# Design review: a minibinder for a Paenibacillus IraD/Gp25-like domain-containing protein

Target sequence: MADSRWIHRAETEPVGELQRRAWSQAFQNSNIDLTAISLNVRGGVHVDYTDYMEHPIPLVSDRLLEVLTLYQPRLKRRAAVLTDRERMTQETYWAIHPPELANVLSPHTKRRMDGSLEQLVLRREMAEVPLFQLVDLRETVMIVNLALAESILRRDITGVRLVKLEQELTA

Starting binder, 63 residues: RKREERESEEEIREAMARFLEEESGSVYKIKKFNSKEEQEIQRREFLELIKIRKRLRKILKKR

Modelled complex:
Amino acid sequence: MADSRWIHRAETEPVGELQRRAWSQAFQNSNIDLTAISLNVRGGVHVDYTDYMEHPIPLVSDRLLEVLTLYQPRLKRRAAVLTDRERMTQETYWAIHPPELANVLSPHTKRRMDGSLEQLVLRREMAEVPLFQLVDLRETVMIVNLALAESILRRDITGVRLVKLEQELTA
Amino acid sequence: RKREERESEEEIREAMARFLEEESGSVYKIKKFNSKEEQEIQRREFLELIKIRKRLRKILKKR
Repeated sequence: MADSRWIHRAETEPVGELQRRAWSQAFQNSNIDLTAISLNVRGGVHVDYTDYMEHPIPLVSDRLLEVLTLYQPRLKRRAAVLTDRERMTQETYWAIHPPELANVLSPHTKRRMDGSLEQLVLRREMAEVPLFQLVDLRETVMIVNLALAESILRRDITGVRLVKLEQELTA
Repeated sequence: RKREERESEEEIREAMARFLEEESGSVYKIKKFNSKEEQEIQRREFLELIKIRKRLRKILKKR
């Protein structure tokens, strides 16, 4: 029985690293890939199709994509179809690939001995890009500026939390 | 005595401007979230900050 206060998020079946890498590489080839990504939804009793999903790659609904493209009209995107074989339904999403930015980490960023992030600190004078992702990290970090964050929150987008990141002035 | 009030008023205006500048440079990580109640709390808090920034901008434009 679902608690109405909780989001019982739809999740996909796992996808191997080779396939995820192939999808990411397709975005780098300048031309859009017209072939939709096909994903299977895990079976379960309650399935909420939120506006944002993190796995196997960042997926956004039409509603969220519309907001993102207001600020990033050239946002690389590819259709994704989520199939629920138990319920015989399909939902359409968009896999997105925001610009990758390097050299935006503050020297105060701390890493553990295994290389994972202990404390992520960004430089304040980053590129003027409303939506981007960080490179050379073990986890996917998608970042938005204040204006885009405000637009997302004004529109009752579901299943998203916006976490303010630590920043420092570097000059 | 008016000098002291002008200096205090200027310090307050400078603090408002710094707050607005710091807020305008903020960036946010997008994360999935599973609590409707807490998502609504974040939304309300963020919208309140928008109102505060709007009010501060009006104050700073006056003179």

The binder's strand, residues 27 to 31, slots between two target strands, hydrogen bonding to the backbone around Met142 on one side and Val163 on the other. Its second helix lies against the target's Leu146 to Leu153 helix and the following loop. All structures and binding outcomes here are computed predictions, not measurements.

Each variant is made from, and compared with, the best design so far: the incumbent. Mutated residues belong to the binder, and their contact partners to the target.

## 1. Lys29Phe and Glu37Lys

Lys29, on the strand, rests against the target's Val141 and Leu165, while Glu37 only grazes Arg5. Predicted binding after Lys29Phe and Glu37Lys is about unchanged, and the incumbent stays.

Phe29 keeps the same partners and the backbone bond to Val163, so there seems to be room for a ring. Lys37 settles against the target's Arg5, bringing like charges together. Both mutations may be neutral, or their effects may cancel.

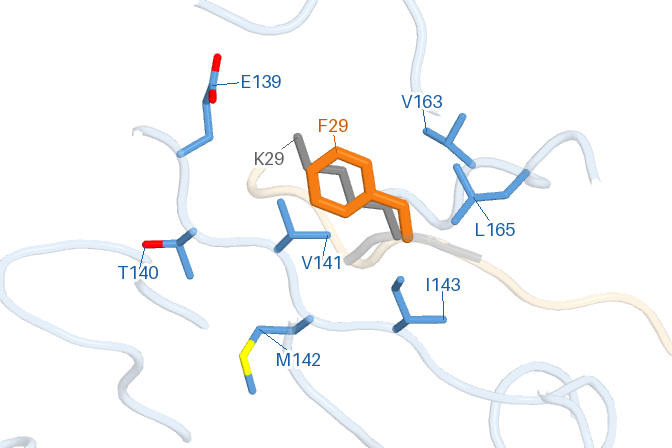
Lys29Phe near Val141 and Leu165, with the old side chain gray, the new one orange and target residues blue, as in all close-ups. Each close-up shows one of several predicted models, with close polar atoms joined by dashes; the text follows the consensus of the predictions, so the two can differ.

## 2. Gln39Glu and Gln42Asn

The second helix is changed by Gln39Glu and Gln42Asn. Gln39 hydrogen bonds to the target backbone at Ile157 and Gly159, and Gln42 at Leu162. What follows is weaker predicted binding, and neither is kept.

Asn42 still reaches Leu162, but Glu39 loses the Ile157 bond. Glutamate cannot donate a hydrogen bond as glutamine's amide can, a plausible cause, though the mutations are not tested apart.

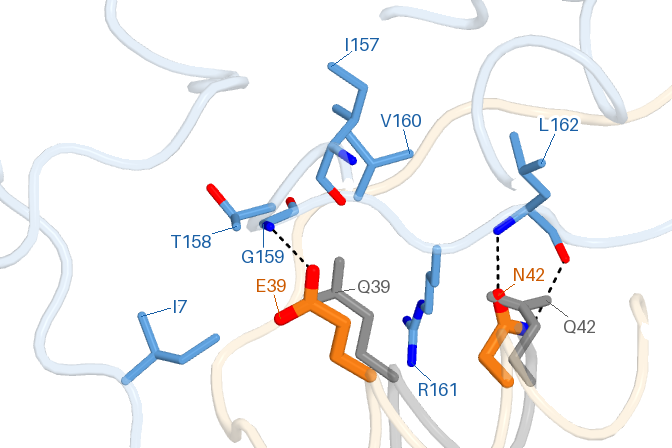
Gln39Glu and Gln42Asn beside the target's Ile157 to Leu162.

## 3. Val27Pro

A change is made at the start of the strand: Val27Pro. Valine touches the target's Met126, Ile143, Leu165 and Gln167. The computed outcome is a decline in binding, so valine stays.

Pro27 keeps the backbone bond to Leu165 but lies against Leu122 and Gln167, leaving Met126 and Ile143. Backbone bonds from the binder's Gly25 and position 27 to Gln167 also disappear. The constrained ring probably fits this stretch poorly.

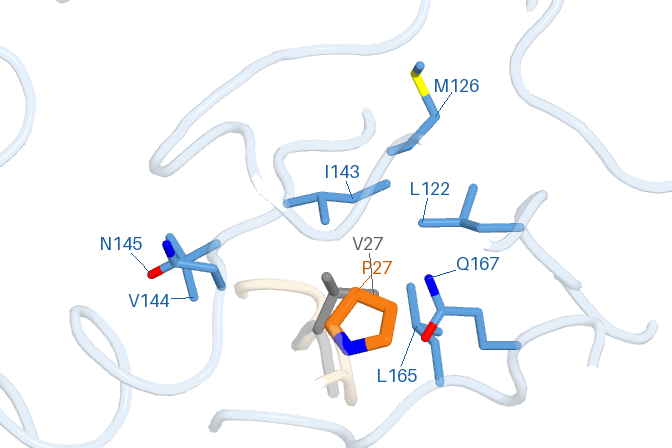
Val27Pro among Leu122, Met126, Ile143 and Gln167.

## 4. Ile30Tyr

Ile30 sits mid-strand against the target's Tyr52, Met142 and Val144. With Ile30Tyr, modelled binding is reduced, and the incumbent stands.

The variant cannot be placed reliably on the target, so its contacts are unknown. A long ring with a polar tip may be too much for a hydrophobic space that accommodates isoleucine.

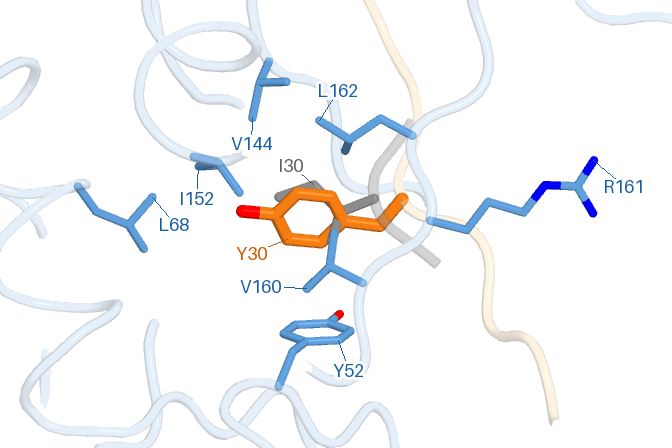
Ile30Tyr with Tyr52, Val144, Val160 and Leu162.

## 5. Tyr28Ala

The strand is changed by Tyr28Ala. Tyrosine nestles among the target's Leu146, Ala149, Leu162, Val163 and Lys164. A large impairment of predicted binding follows, and the mutation is dropped.

No dependable bound arrangement emerges. A methyl group would leave most of the ring's space empty, which suggests that this side chain anchors the strand.

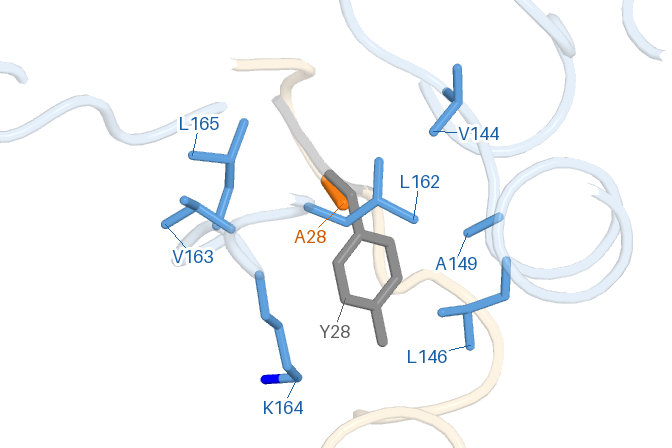
Tyr28Ala near Leu146, Ala149, Leu162 and Lys164.

## 6. Tyr28Phe

The next change, Tyr28Phe, removes only the hydroxyl from the ring lying between the target's Leu146 and Leu162. The outcome is no appreciable change in predicted binding, and tyrosine is retained.

Phe28 reproduces tyrosine's contacts, including the backbone bond to Val144. Read alongside the alanine variant, this implies that the ring matters and the hydroxyl adds little.

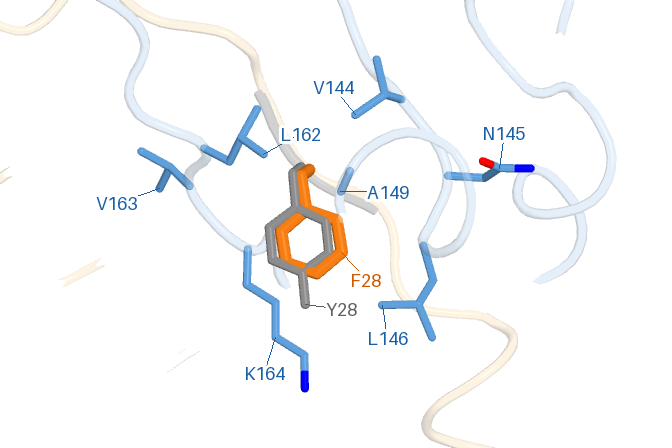
Tyr28Phe with Val144, Leu146, Ala149 and Leu162.

## 7. Gln42Glu

Gln42, on the second helix, touches the target's Leu162 and hydrogen bonds to its backbone. After Gln42Glu, predicted binding is improved, and this variant becomes the incumbent.

Glu42 trades those contacts for a salt bridge with Arg161. The binder's Ile30 also gains contact with Leu162, and its Gln39 a bond to the Val160 backbone, although a few contacts elsewhere lapse. Pairing with the arginine's positive charge is the likeliest benefit.

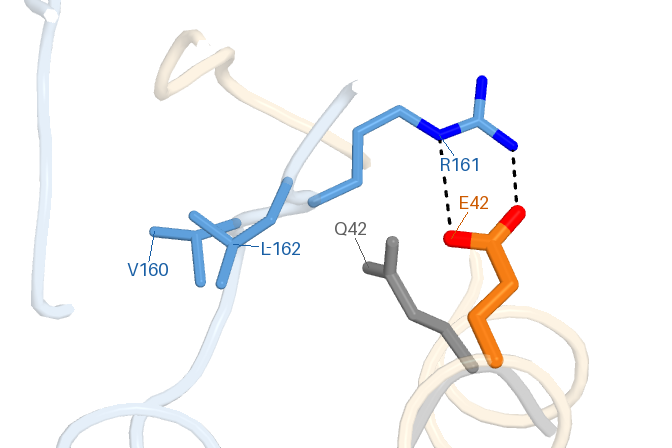
Gln42Glu beside Val160, Arg161 and Leu162.

## 8. Lys29Ile, Ile50Arg and Arg63Ser

The binder is changed by Lys29Ile, Ile50Arg and Arg63Ser. In the incumbent, Lys29 lies on the target's Val141 and Leu165 and pairs with Glu139. Ile50 touches Glu150, and the terminal Arg63 has no lasting partner. Predicted binding is enhanced, and all three carry forward.

Ile29 gives up the salt bridge but keeps the hydrophobic contacts, and its branched shape generally suits strands. Arg50 forms a salt bridge with Glu150, as does the binder's Arg53, despite the nearby positive charge of the target's Arg154. Ser63 stays out of the interface. Positions 29 and 50 offer plausible explanations, but neither is isolated.

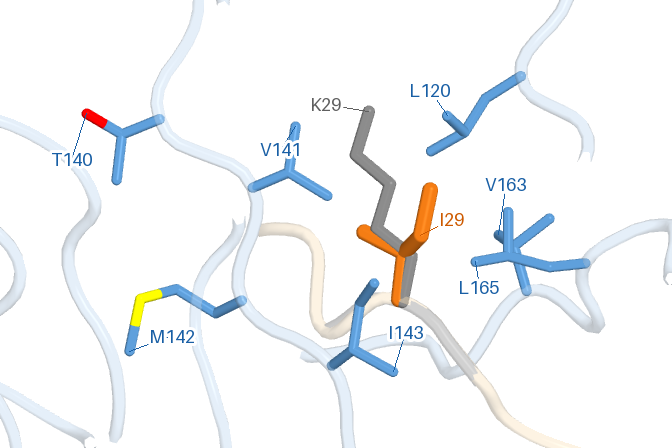
Lys29Ile near Val141, Val163 and Leu165.

## 9. Ile30Phe, Lys31Trp and Arg53Trp

Three changes are made together: Ile30Phe, Lys31Trp and Arg53Trp. Ile30 contacts the target's Tyr52, Val160 and Leu162, Lys31 pairs backbones with Arg161, and Arg53 touches Leu146 and bridges to Glu150. The outcome is a steep decline in computed binding, and none is kept.

The modelled complex is too uncertain to yield contacts. Crowding at position 30 would agree with the tyrosine variant, but either tryptophan could contribute, and Trp53 cannot form a salt bridge.

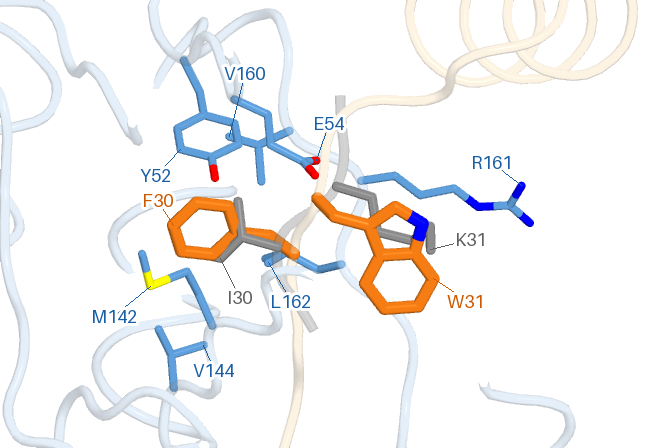
Ile30Phe and Lys31Trp with Tyr52, Glu54, Val160, Arg161 and Leu162.

## 10. Glu23Met and Tyr28Val

Glu23, on the first helix, forms a salt bridge with the target's Lys164, while Tyr28 fills the space by Leu146, Ala149 and Leu162. Predicted binding after Glu23Met and Tyr28Val is greatly reduced, so the incumbent remains.

There is no trustworthy placement to inspect. Valine is probably too short to replace the ring, echoing alanine, though removing the charge at position 23 may also cost something.

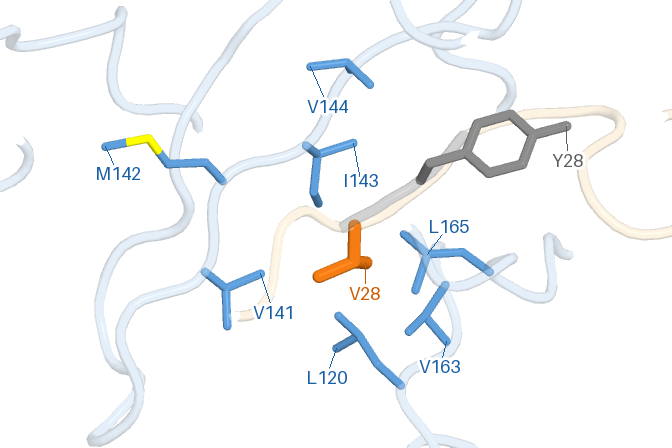
Tyr28Val with Val141 to Val144, Val163 and Leu165.

## 11. Val27Gln and Phe33Pro

Both ends of the strand are changed, by Val27Gln and Phe33Pro. Val27 touches the target's Met126, Ile143, Leu165 and Gln167. Phe33, in the following loop, lies on Val160 and Arg161 and bonds through its backbone to Arg9 and Gly159. What follows is stronger predicted binding, making this the new incumbent.

Gln27 extends to Leu122 and Ala127, stays against Met126 and Ile143, and hydrogen bonds to the Met126 backbone. Pro33 loses the Gly159 bond but adds contact with the target's Trp6. The binder's Glu21 also gains a salt bridge with Arg124. Glutamine's reach and proline's stiffening of the loop could each help, and the credit cannot be divided.

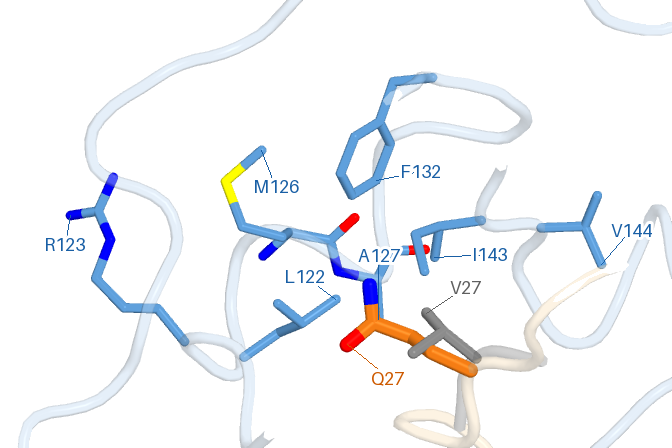
Val27Gln among Leu122, Met126, Ala127 and Ile143.

## 12. Gln27Trp and Pro33Glu

The same positions change again: Gln27Trp and Pro33Glu. Gln27 bonds to the target's Met126 backbone, and Pro33 sits against Trp6 and Gly159 to Arg161. The modelled outcome is a sharp fall in binding, and both are discarded.

Trp27 reaches Val129, Phe132, Val144 and Asn145 but lacks the Met126 hydrogen bond. Glu33 restores the Gly159 backbone bond and leaves Trp6. The binder's Glu21 and Glu22 lose their links to Arg124 and Gln167. The bulky indole may displace the first helix, though losing proline could matter as well.

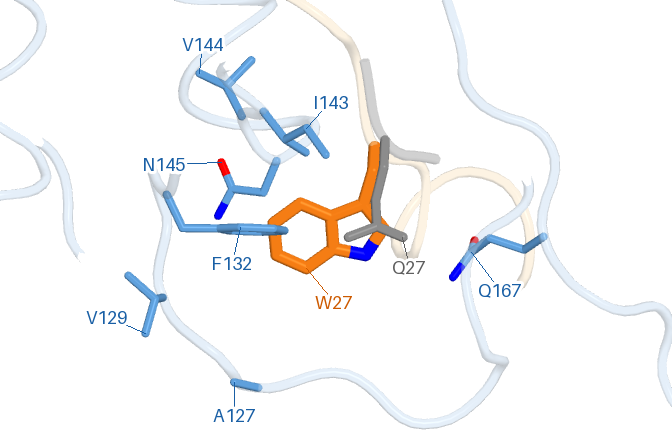
Gln27Trp with Ala127, Val129, Phe132 and Ile143 to Asn145.

## 13. Lys36Ser, Glu42Asp and Leu47Gln

Along the second helix, Lys36 touches the target's Trp6 and pairs with Asp48, Glu42 pairs with Arg161, and Leu47 leans on Arg154. After Lys36Ser, Glu42Asp and Leu47Gln, predicted binding is much weaker, and the incumbent holds.

Ser36 hydrogen bonds to the target's Asp3 and Trp6 but forfeits the Asp48 salt bridge. Asp42 still pairs with Arg161, while Gln47 has no stable partner. The binder's Tyr28 and Ile30 also lose some contacts. These losses may add up, with no single cause identifiable.

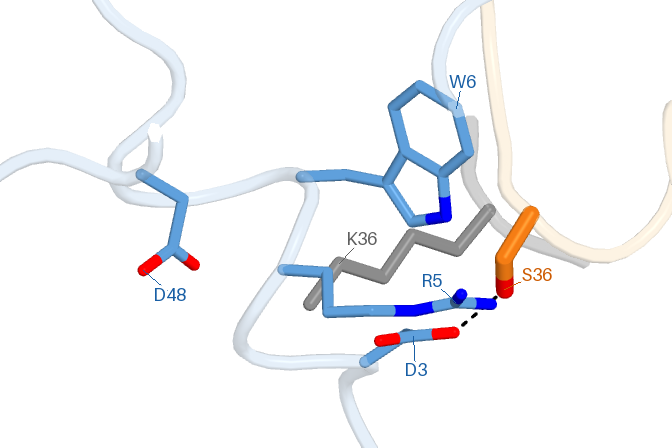
Lys36Ser near the target's Asp3, Arg5, Trp6 and Asp48.

## 14. Ser26Ala

The loop before the strand is changed by Ser26Ala. Serine touches the target's Leu146 and shares a backbone hydrogen bond with it. There is essentially no net effect on predicted binding, and serine stays.

Ala26 keeps the hydrogen bond and loses the other contact, suggesting that this position works mainly through its backbone.

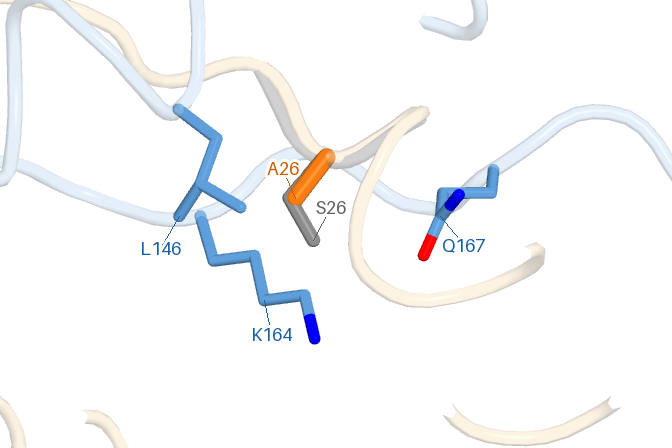
Ser26Ala with Leu146, Lys164 and Gln167.

## 15. Phe46Trp

A change is made midway along the second helix: Phe46Trp. Phenylalanine lies against the target's Leu146, Ala149, Glu150 and Leu153. The outcome is a large drop in computed binding, so Phe46 is retained.

Trp46 touches only the two leucines. The binder's Arg43 loses its bond to the Arg155 backbone, and its Ile30 loses Leu162. The larger ring probably cannot seat as closely and disturbs the surrounding fit.

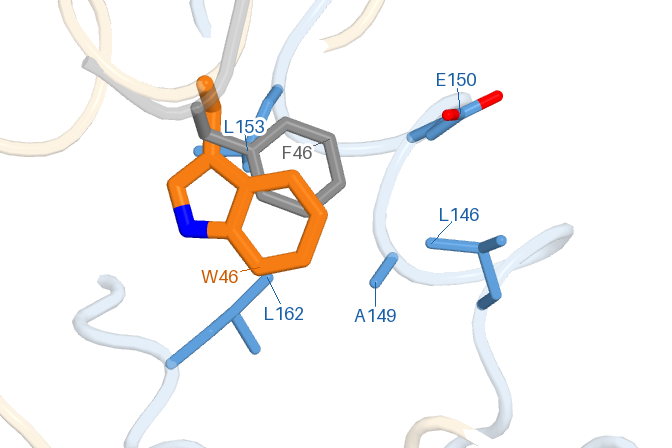
Phe46Trp against Leu146, Ala149, Glu150 and Leu153.

## 16. Ser24Asp, Lys36Glu and Arg50Leu

Ser24 only brushes the target's Arg124, Ala127 and Leu146, whereas Lys36 and Arg50 form salt bridges with Asp48 and Glu150. Predicted binding after Ser24Asp, Lys36Glu and Arg50Leu is far weaker, and the incumbent is kept.

Asp24 remains peripheral. Glu36 pairs with the target's Arg5 instead, but approaches the like-charged Asp3, and Leu50 touches Glu150 without balancing its charge. The binder's Tyr28 and Ile30 again shed contacts. Removing positive charge from these acidic sites is a likely, though unisolated, cause.

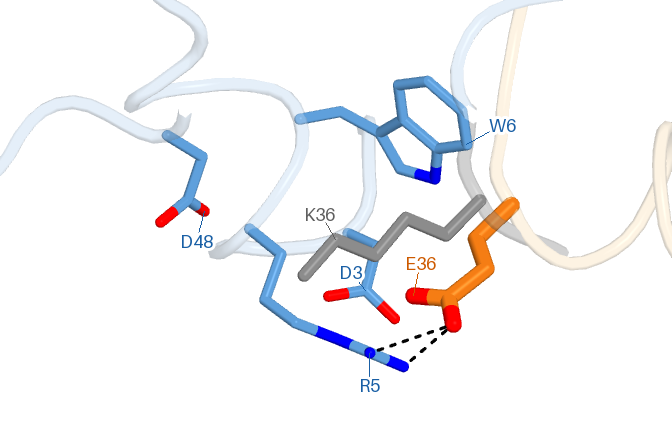
Lys36Glu among the target's Asp3, Arg5, Trp6 and Asp48.

## The resulting design

The best design is variant 11, carrying Val27Gln, Lys29Ile, Phe33Pro, Gln42Glu, Ile50Arg and Arg63Ser. It is predicted to bind far better than the starting binder, with a confidently modelled interface.

Final sequence: RKREERESEEEIREAMARFLEEESGSQYIIKKPNSKEEQEIERREFLELRKIRKRLRKILKKS

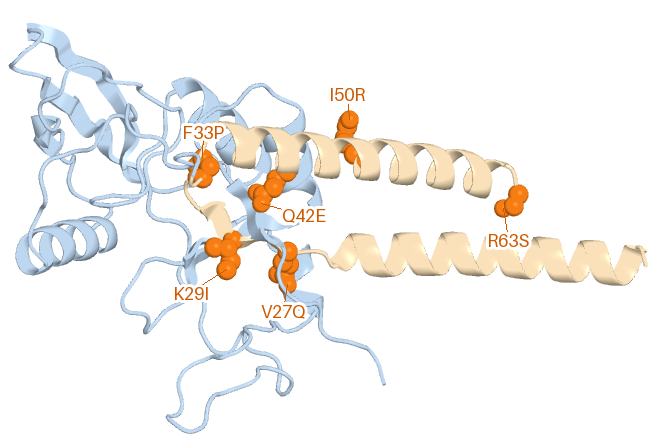
The final complex, with the target pale blue, the binder pale orange and side chains that differ from the start as orange spheres.

## What this target wants

The predictions favor a binder strand paired on both edges, with closely fitted hydrophobic side chains. Position 28 needs an aromatic ring, tyrosine or phenylalanine, between the target's Leu146 and Leu162. Position 30 suits isoleucine, and position 46 suits phenylalanine against Ala149 and Leu153. Positions 26 and 29 appear more forgiving.

Around this core, they favor matched charges, most clearly Glu42 opposite the target's Arg161. Support for the binder's Lys36 facing Asp48, Arg50 and Arg53 facing Glu150, and Gln39 bonding to the target's loop comes from combined mutations and is less certain. The same holds for Gln27 with Pro33.

The predictions argue against small residues at 28, aromatics at 30, tryptophan at 46 and proline at 27. More tentatively, they discourage tryptophan at 27 and removing the positive charge at 36.